# A helical minibinder against an AIG2-like protein

The surface covered by the binder is made mostly of loops, with some help from helices, and it mixes aromatic rings and prolines with charged side chains. It belongs to a gamma-glutamylcyclotransferase AIG2-like domain-containing protein from Nitrobacteraceae.

Target sequence: MTERLFVYGTLRRGSRHPWAAKLAASATCLGEARYNGRLYRITHYPGVVPSTQPDEWAYGDVFELRDPEILTALDAYEGCGPDDAEPTQYLRKLQKMTLADGTVVEAWMYVYNWSLENRERIKSGRFDEVES

Starting binder, 82 residues: DWLPPGFDKLSDEQQDSYILLYEELARKEQQLMEFQEIYKELLASGKNNPKQIARFKKIVAQARAAVEKARQNYNDFLKSIQ

Computed backbone of the complex, before any changes:
């Protein structure tokens, strides 16, 4: 079955981040999607958690992965691989999100797993990588 | 901000290395702070057992060592591009 990945931060299209380039080279972008979640700034990178409010959205890109083995490398990069001590900063979970044309898809995403106390909520739901 | 002066003048490879090294240091620092808080709460809870306490003490020590290594790698990179 085809695996998909939803990215909402430094791995989005157009990001300077080296992993964004690796992802783009190994996947087909299905376009922007919205996930019913809340986006927070952690440091220079963000985190998203599920929302219980139906009008709260986090925006990102959905990639269809040509080679799902990239997920193993991404888990290690995100610090939630098998060798990482629990609790990990992120958990990779299969979630539903809505493409711009209204199509609902399932995709993996890295859900933030630590305390958000004292973290800035980004109410627009859009992480701006140009933060300098 | 988090990018150094002159970042735009670095080669693409140097920019990639900077981003990954800075991010690794930031992630390890956040991990240390998180595990220190978990350990503090474990000691205060009254529900702890000695095996859990010993496990988290080791985890905190490992996280501290990871910060030290990530900081050294970051500083070594900065010296290498000067």
């Amino acid at each position: 079955m085809t695996e998909r990945l939803f990215v909402y931060g430094t791995l989005r299209r157009g990001s300077r981040h080296p992993w964004a380039a690796k992802l783009a080279a190994s996947a087909t972008c299905l376009g922007e999607a919205r996930y019913n979640g809340r986006l927070y700034r952690i440091t220079h990178y963000p985190g998203v958690v599920p929302s219980t409010q139906p009008d709260e959205w986090a925006y990102g890109d959905v990639f269809e992965l040509r080679d799902p083995e990239i997920l193993t490398a991404l888990d290690a990069y995100e610090g939630c691989g098998p060798d990482d001590a629990e609790p990990t900063q992120y958990l990779r979970k299969l979630q539903k999100m809505t493409l711009a044309d209204g199509t609902v898809v399932e995709a993996w995403m890295y859900v933030y797993n630590w305390s958000l106390e004292n973290r800035e909520r980004i109410k627009s739901g859009r992480f701006d990588e140009v933060e300098s | 901000d988090w990018l150094p002066p002159g970042f735009d003048k670095l080669s693409d490879e140097q920019q990639d290395s900077y981003i990954l090294l800075y991010e690794e240091l930031a992630r390890k620092e956040q991990q240390l702070m998180e595990f220190q808080e978990i350990y503090k709460e474990l000691l205060a809870s009254g529900k702890n057992n000695p095996k859990q306490i010993a496990r988290f003490k080791k985890i905190v020590a490992q996280a501290r060592a990871a910060v030290e290594k990530a900081r050294q790698n970051y500083n070594d990179f900065l010296k290498s591009i000067q």

The binder lays its first helix across this surface. The early turns meet target R16, H17 and P18, the middle crosses target H44, Y45, Y77 and E78, and the later turns reach target A85, P87 and W114. All structures and outcomes here are computed, so they are plausible predictions that no measurement has confirmed.

Each step makes one swap in the binder and is compared with the best design so far, initially the starting design. A swap is carried forward only where stated.

## The loop around target P87

In step 1, F35→L, the binder is predicted to bind much more weakly. Binder F35, on the first helix, rests against target A85 and P87, whereas the leucine variant cannot be placed reliably on the target. Aromatic faces pair well with proline rings, and a smaller, branched side chain probably cannot reproduce that fit.

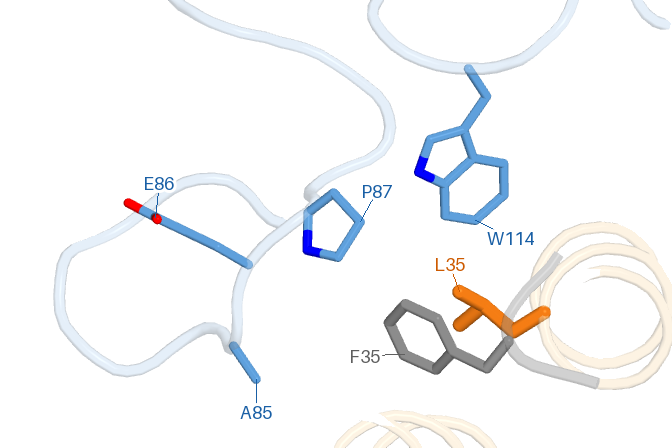
F35→L beside target A85, E86, P87 and W114, with the old side chain in gray, the new one in orange and target residues in blue. Each close-up shows one of several predicted models, with close polar atoms joined by dashes; the description keeps to bonds found in a majority of the models.

Step 2 makes F56→L, and predicted binding is weaker. From the second helix, binder F56 only grazes target E86 and P87, yet with leucine the binding arrangement becomes uncertain. So light a contact explains little, although the ring may also support the binder's own helices.

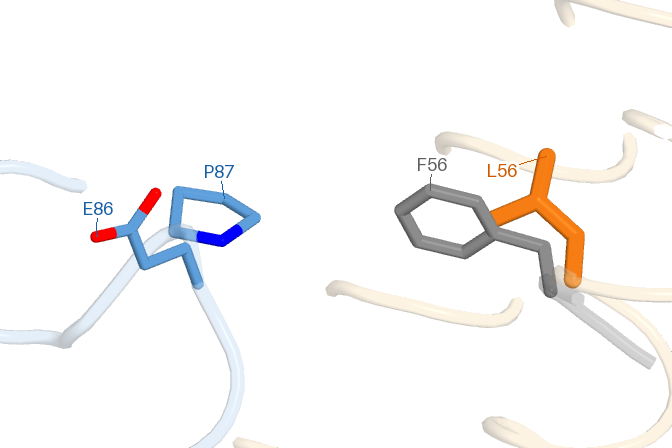
F56→L near target E86 and P87.

With F35→Y in step 3, the design is expected to bind much more weakly. Tyrosine retains the ring that lies against target A85 and P87, but no dependable complex emerges. The added hydroxyl may lack room or a hydrogen-bond partner, which suggests that being aromatic is not enough here.

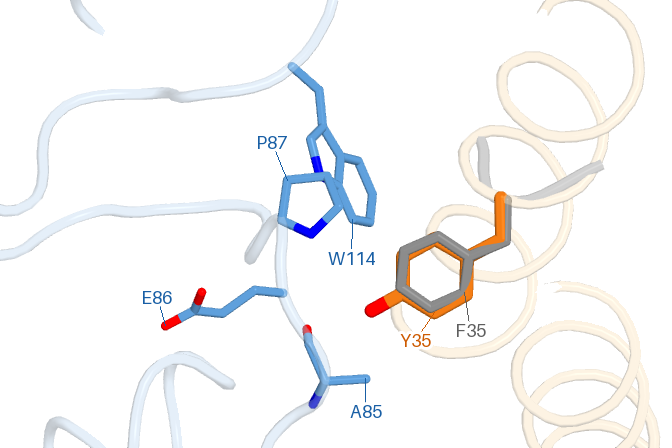
F35→Y, overlaid on the earlier pose, with target A85, E86, P87 and W114.

## The patches at target R16 and W114

Step 4, I19→L, gives a variant predicted to bind much more weakly. Binder I19, early in the first helix, nestles against target R16, H17 and P18, while the leucine version has no well-defined placement. The two side chains match in size and are similarly hydrophobic, so the position of the branch probably matters.

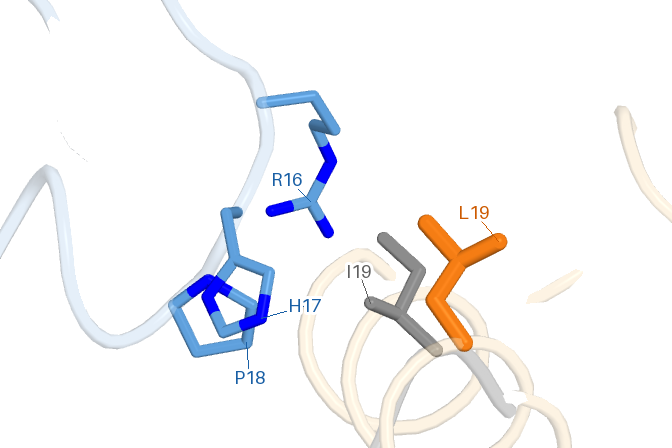
I19→L, overlaid on the earlier pose, with target R16, H17 and P18.

After E34→L in step 5, modelled binding is weaker. Both residues lie against target W114 from the later part of the first helix, but their neighbours shift. Binder Q30 leaves target T43 and R119 for a hydrogen bond to Y45, and binder F35 loses target P87. A new hydrogen bond from binder E23 to target H44 apparently does not compensate.

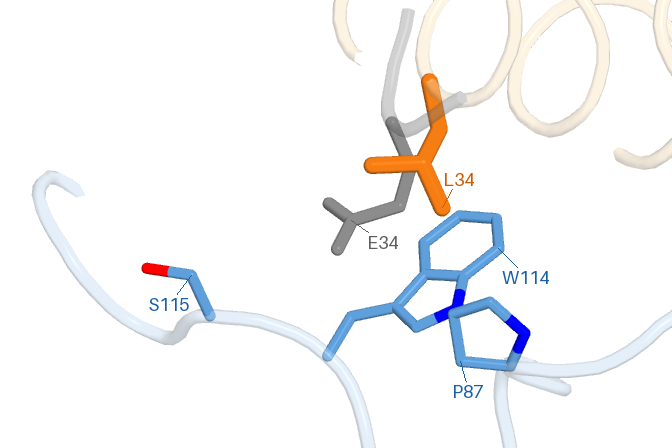
E34→L beside target P87, W114 and S115.

Step 6 tries D12→S, which is predicted to bind about as tightly as the best design so far and is not kept. Near the start of the first helix, binder D12 hydrogen-bonds to target R16 through its own backbone. Serine only brushes that arginine, while binder E23 and R27 adjust their contacts around target H17, H44 and Y77. The carboxylate at position 12 appears dispensable.

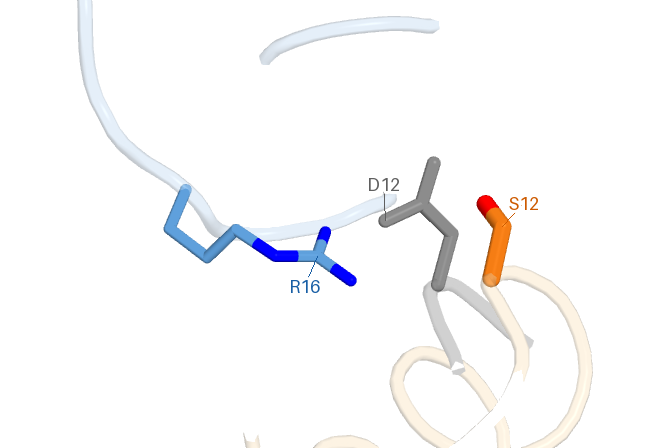
D12→S next to target R16.

## Target E78 and the charged residues on either side

In step 7, R27→G, the binder is computed to bind much more weakly. Binder R27, midway along the first helix, lies against target Y45 and forms a salt bridge with target E78. The glycine variant finds no convincing position. Glycine offers neither contact and may also loosen the helix.

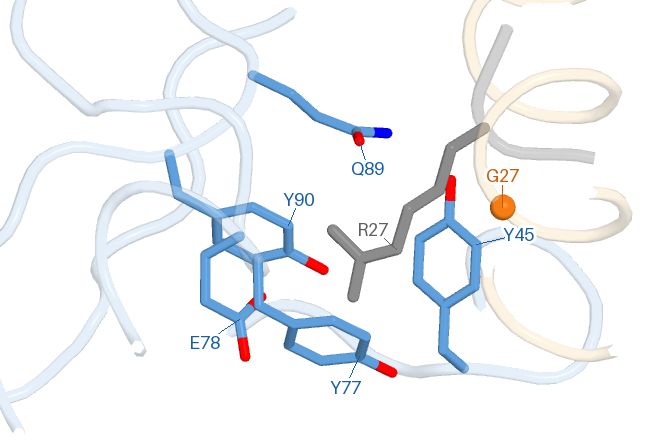
R27→G among target Y45, Y77, E78, Q89 and Y90.

R27→D, in step 8, is also predicted to bind much more weakly, with no reliable arrangement to inspect. Aspartate is probably too short to cover target Y45, and it puts a negative charge where arginine pairs with target E78. Since glycine fares badly too, losing arginine may be enough without any repulsion.

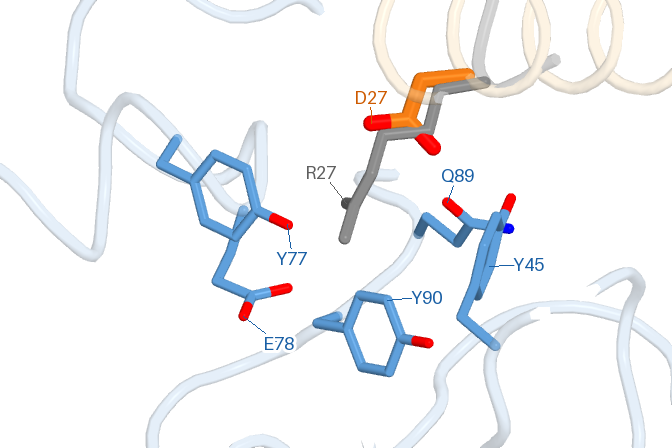
R27→D, overlaid on the earlier pose, with target Y45, Y77 and E78.

Step 9 introduces R55→V, and the design is expected to bind much more weakly. Binder R55, on the second helix, makes only glancing contact with target E86, and the valine variant's placement is unresolved. That contact alone does not explain so large an effect. Lost attraction to the glutamate, or valine's poorer fit to a helix, could contribute.

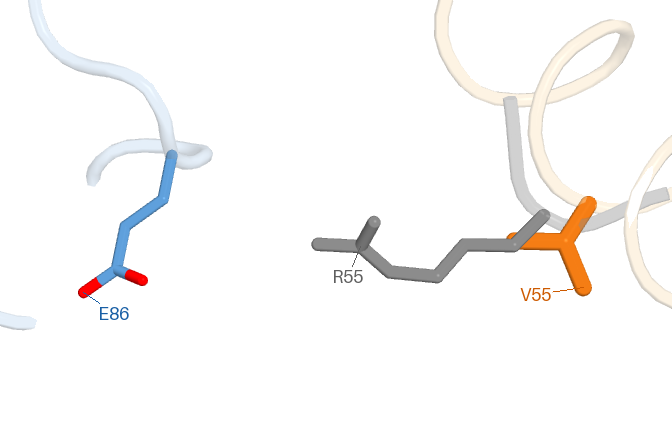
R55→V, overlaid on the earlier pose, with target E86.

The R27→K variant of step 10 is predicted to bind more weakly. Lysine preserves the contact with target Y45 and the salt bridge to E78, and adds a hydrogen bond to the backbone of target Y77. Binder E23 and R55 gain contacts too, but binder F35 slips off target P87. Positive charge seems to supply only part of what this site needs, with arginine's reach and flat end group perhaps supplying the rest.

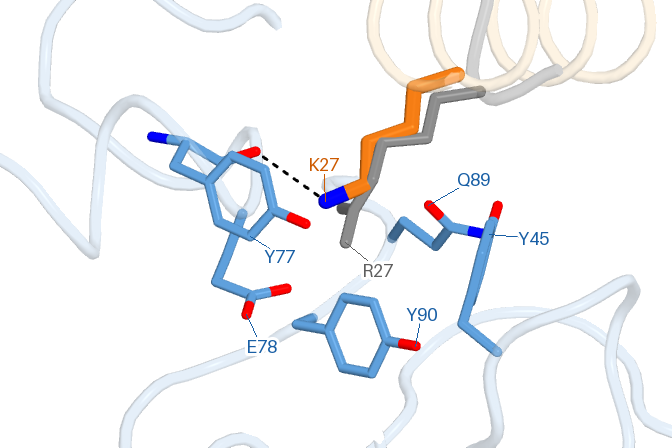
R27→K among target Y45, Y77, E78, Q89 and Y90.

With D12→K in step 11, predicted binding is much weaker. The backbone of binder D12 engages target R16, whereas the lysine variant has no trustworthy fit to the target. Because serine is tolerated here, the likely cause is the arrival of a long, positive side chain beside that arginine.

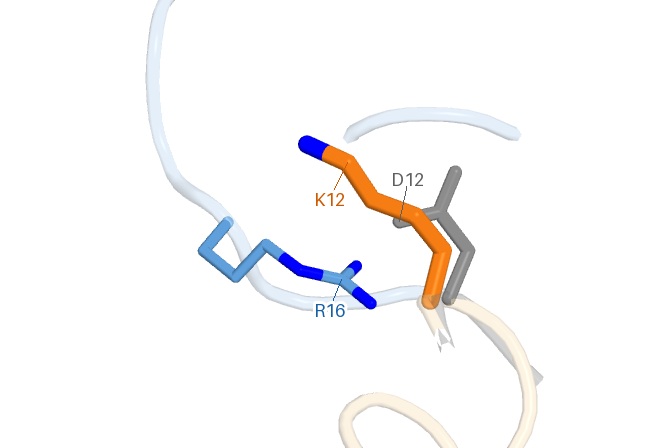
D12→K, overlaid on the earlier pose, with target R16.

## The loops bearing target H44 and W114

Step 12, Q30→H, leaves predicted binding about unchanged and is not carried forward. On the first helix, binder Q30 touches target T43 and hydrogen-bonds to target R119. Histidine keeps the R119 bond, adds one to target Q89 and trades T43 for target W114. The position seems to accept either polar side chain.

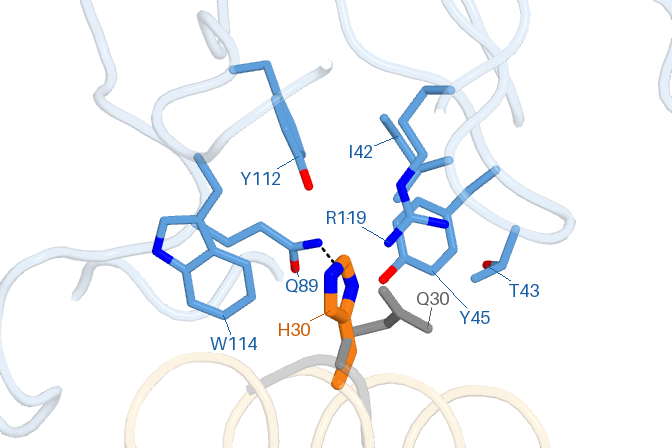
Q30→H with target T43, Q89, W114 and R119.

Step 13 makes E37→K, and the binder is predicted to bind much more tightly. Binder E37, late in the first helix, has no persistent target contact. Lysine forms a hydrogen bond with target S115 and a salt bridge with target E117. Elsewhere, binder R27, Q30 and R55 gain contacts with target Y77, I42 and the E86 backbone, respectively. Reversing the charge could both relieve repulsion from E117 and add attraction, and this step cannot separate the two. The variant becomes the best design so far.

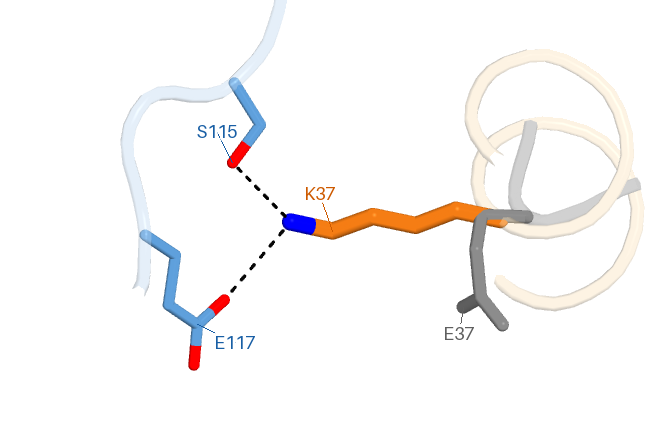
E37→K facing target S115 and E117.

Adding D1→M in step 14 gives a design expected to bind more weakly. In the best design so far, binder D1 sits on the terminal loop without a lasting target contact. Methionine reaches target H44, but binder W2 loses its place there, and binder Q15 and Q30 lose packing against target R16 and I42. The new side chain may displace a more useful neighbour.

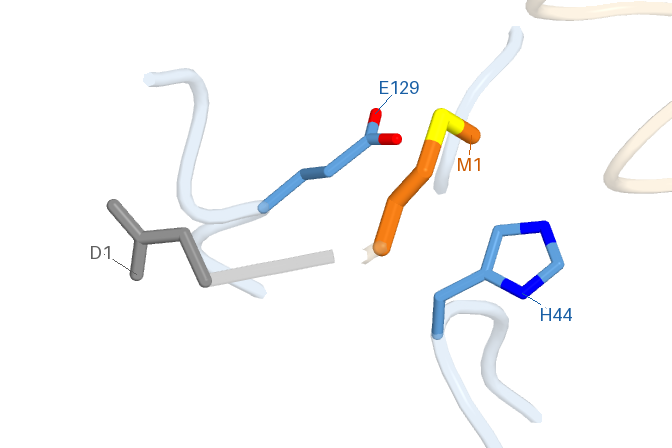
D1→M with target H44 and E129, the old binder overlaid on the new pose.

For E34→H in step 15, modelled binding is much weaker. Binder E34 now both lies against target W114 and hydrogen-bonds to the backbone of target S115. Histidine touches and hydrogen-bonds to W114 but gives up the backbone bond, and binder K37 loses target S115 and E117. Taken with the leucine result, this suggests that glutamate seats the helix against this loop in a way that W114 contact alone does not.

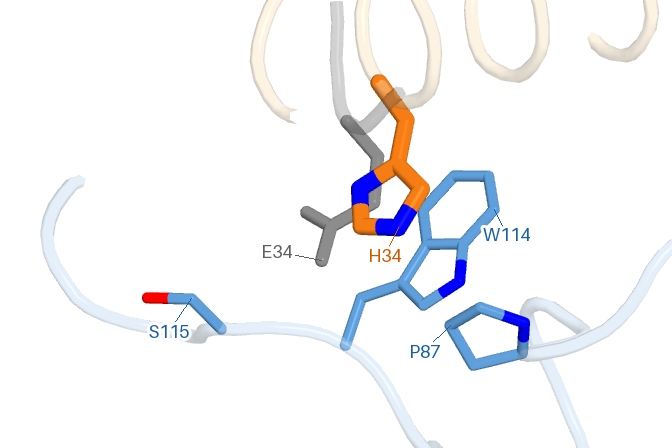
E34→H beside target P87, W114 and S115.

## Where both helices face target A85 to P87

In step 16, F35→Q, the design is predicted to bind much more weakly. Here binder F35 contacts target A85, P87 and W114, and with glutamine no clear binding mode remains. A flexible polar amide is probably a poor match for these largely nonpolar surfaces.

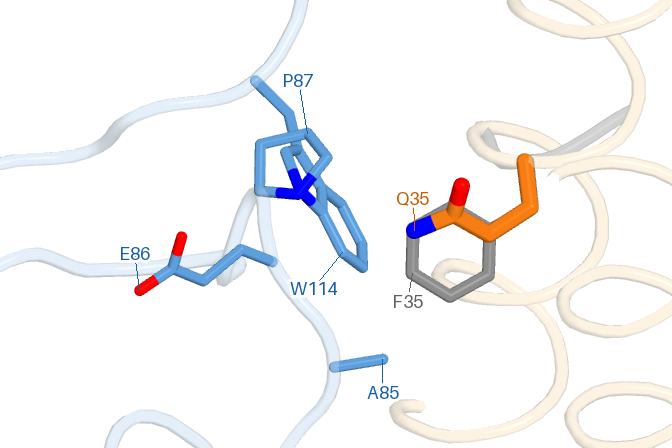
F35→Q beside target A85, E86, P87 and W114.

Step 17 makes I59→L, which is predicted to bind more tightly. Binder I59, on the second helix, has no consistent target contact, and leucine only skims target A85 and E86. Meanwhile binder Q30 gains target W114, and binder K37 rests against target S115 instead of hydrogen-bonding to it. These small shifts do not clearly explain the gain, which may come from leucine's greater preference for helices or from better internal packing. L59 joins K37 in the best design so far.

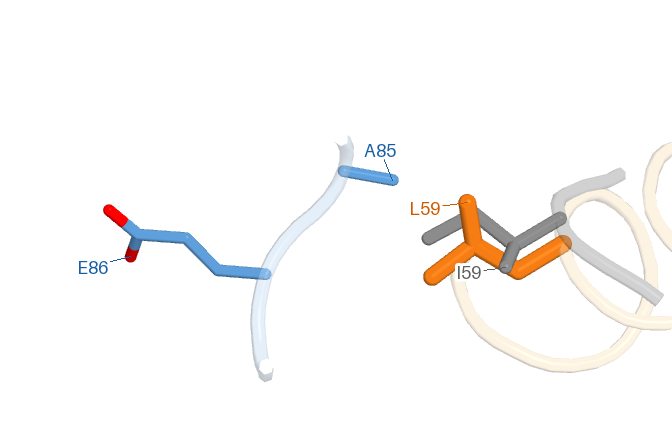
I59→L near target A85 and E86.

## The first helix opposite target E117 and T43

With K37→N in step 18, the binder is predicted to bind about equally tightly, and lysine stays. Asparagine holds neither the contact with target S115 nor the salt bridge to E117, yet little seems to be lost. The gain in step 13 may therefore owe more to removing glutamate from an acidic neighbourhood than to forming the salt bridge.

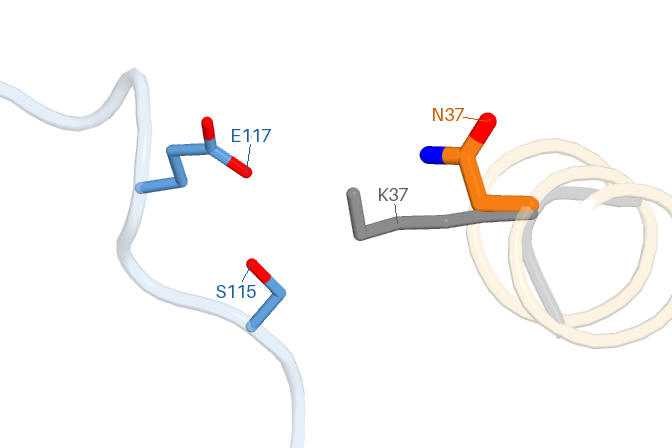
K37→N facing target S115 and E117.

Step 19, A26→L, yields weaker predicted binding. In the middle of the first helix, binder A26 lightly meets target T43, H44 and Y45. Leucine presses against T43, and binder L20 and E23 gain contacts with target Y77 and H44. However, E23 loses its packing against Y77, and binder Q30 loses target I42. The extra bulk probably nudges the helix out of a better fit.

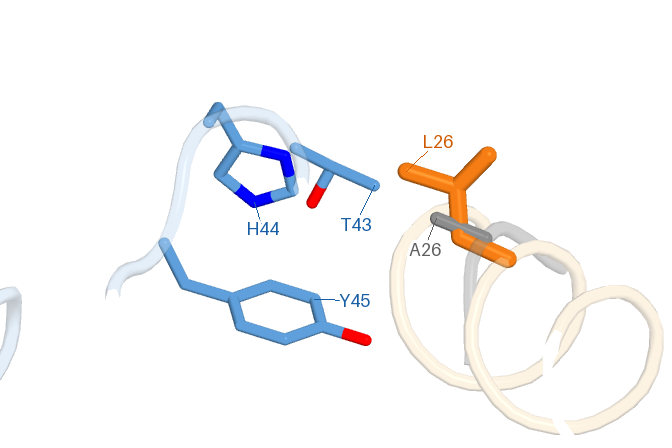
A26→L beside target T43, H44 and Y45.

## The whole interface

The best design overall carries E37→K and I59→L, and it is predicted to bind much more tightly than the starting design.

Final sequence: DWLPPGFDKLSDEQQDSYILLYEELARKEQQLMEFQKIYKELLASGKNNPKQIARFKKLVAQARAAVEKARQNYNDFLKSIQ

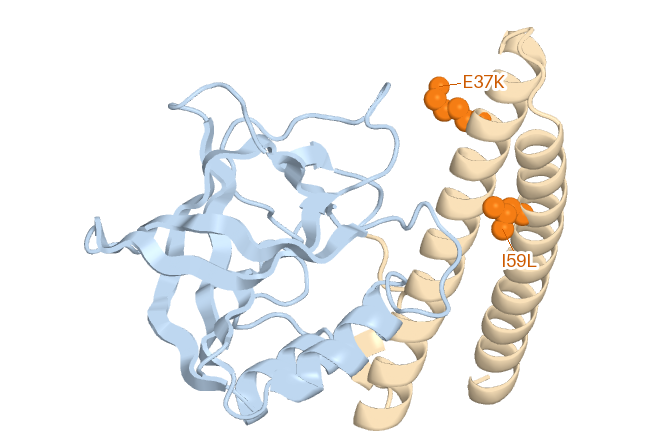
The final complex, with the target in pale blue, the binder in pale orange and the changed side chains, K37 and L59, as orange spheres.

The predictions favor a binder whose first helix presents closely fitted side chains: isoleucine at 19 against target R16 to P18, arginine at 27 against target Y45 and E78, glutamate at 34 against target W114 and S115, and phenylalanine at 35 against target A85 and P87. Binder Q15, D16 and E23 add polar contacts, though no swap tests them. On the second helix, the preferred residues are R55, F56 and L59, despite their modest contact with the target.

There is more freedom at binder position 12, which takes aspartate or serine, at 30, which takes glutamine or histidine, and at 37, which takes lysine or asparagine. The predictions disfavor like charges facing each other, as with lysine at 12 near target R16 or glutamate at 37 near target E117. They also disfavor leucine's bulk at 26, methionine at 1, and even close chemical relatives at 19, 27 and 35.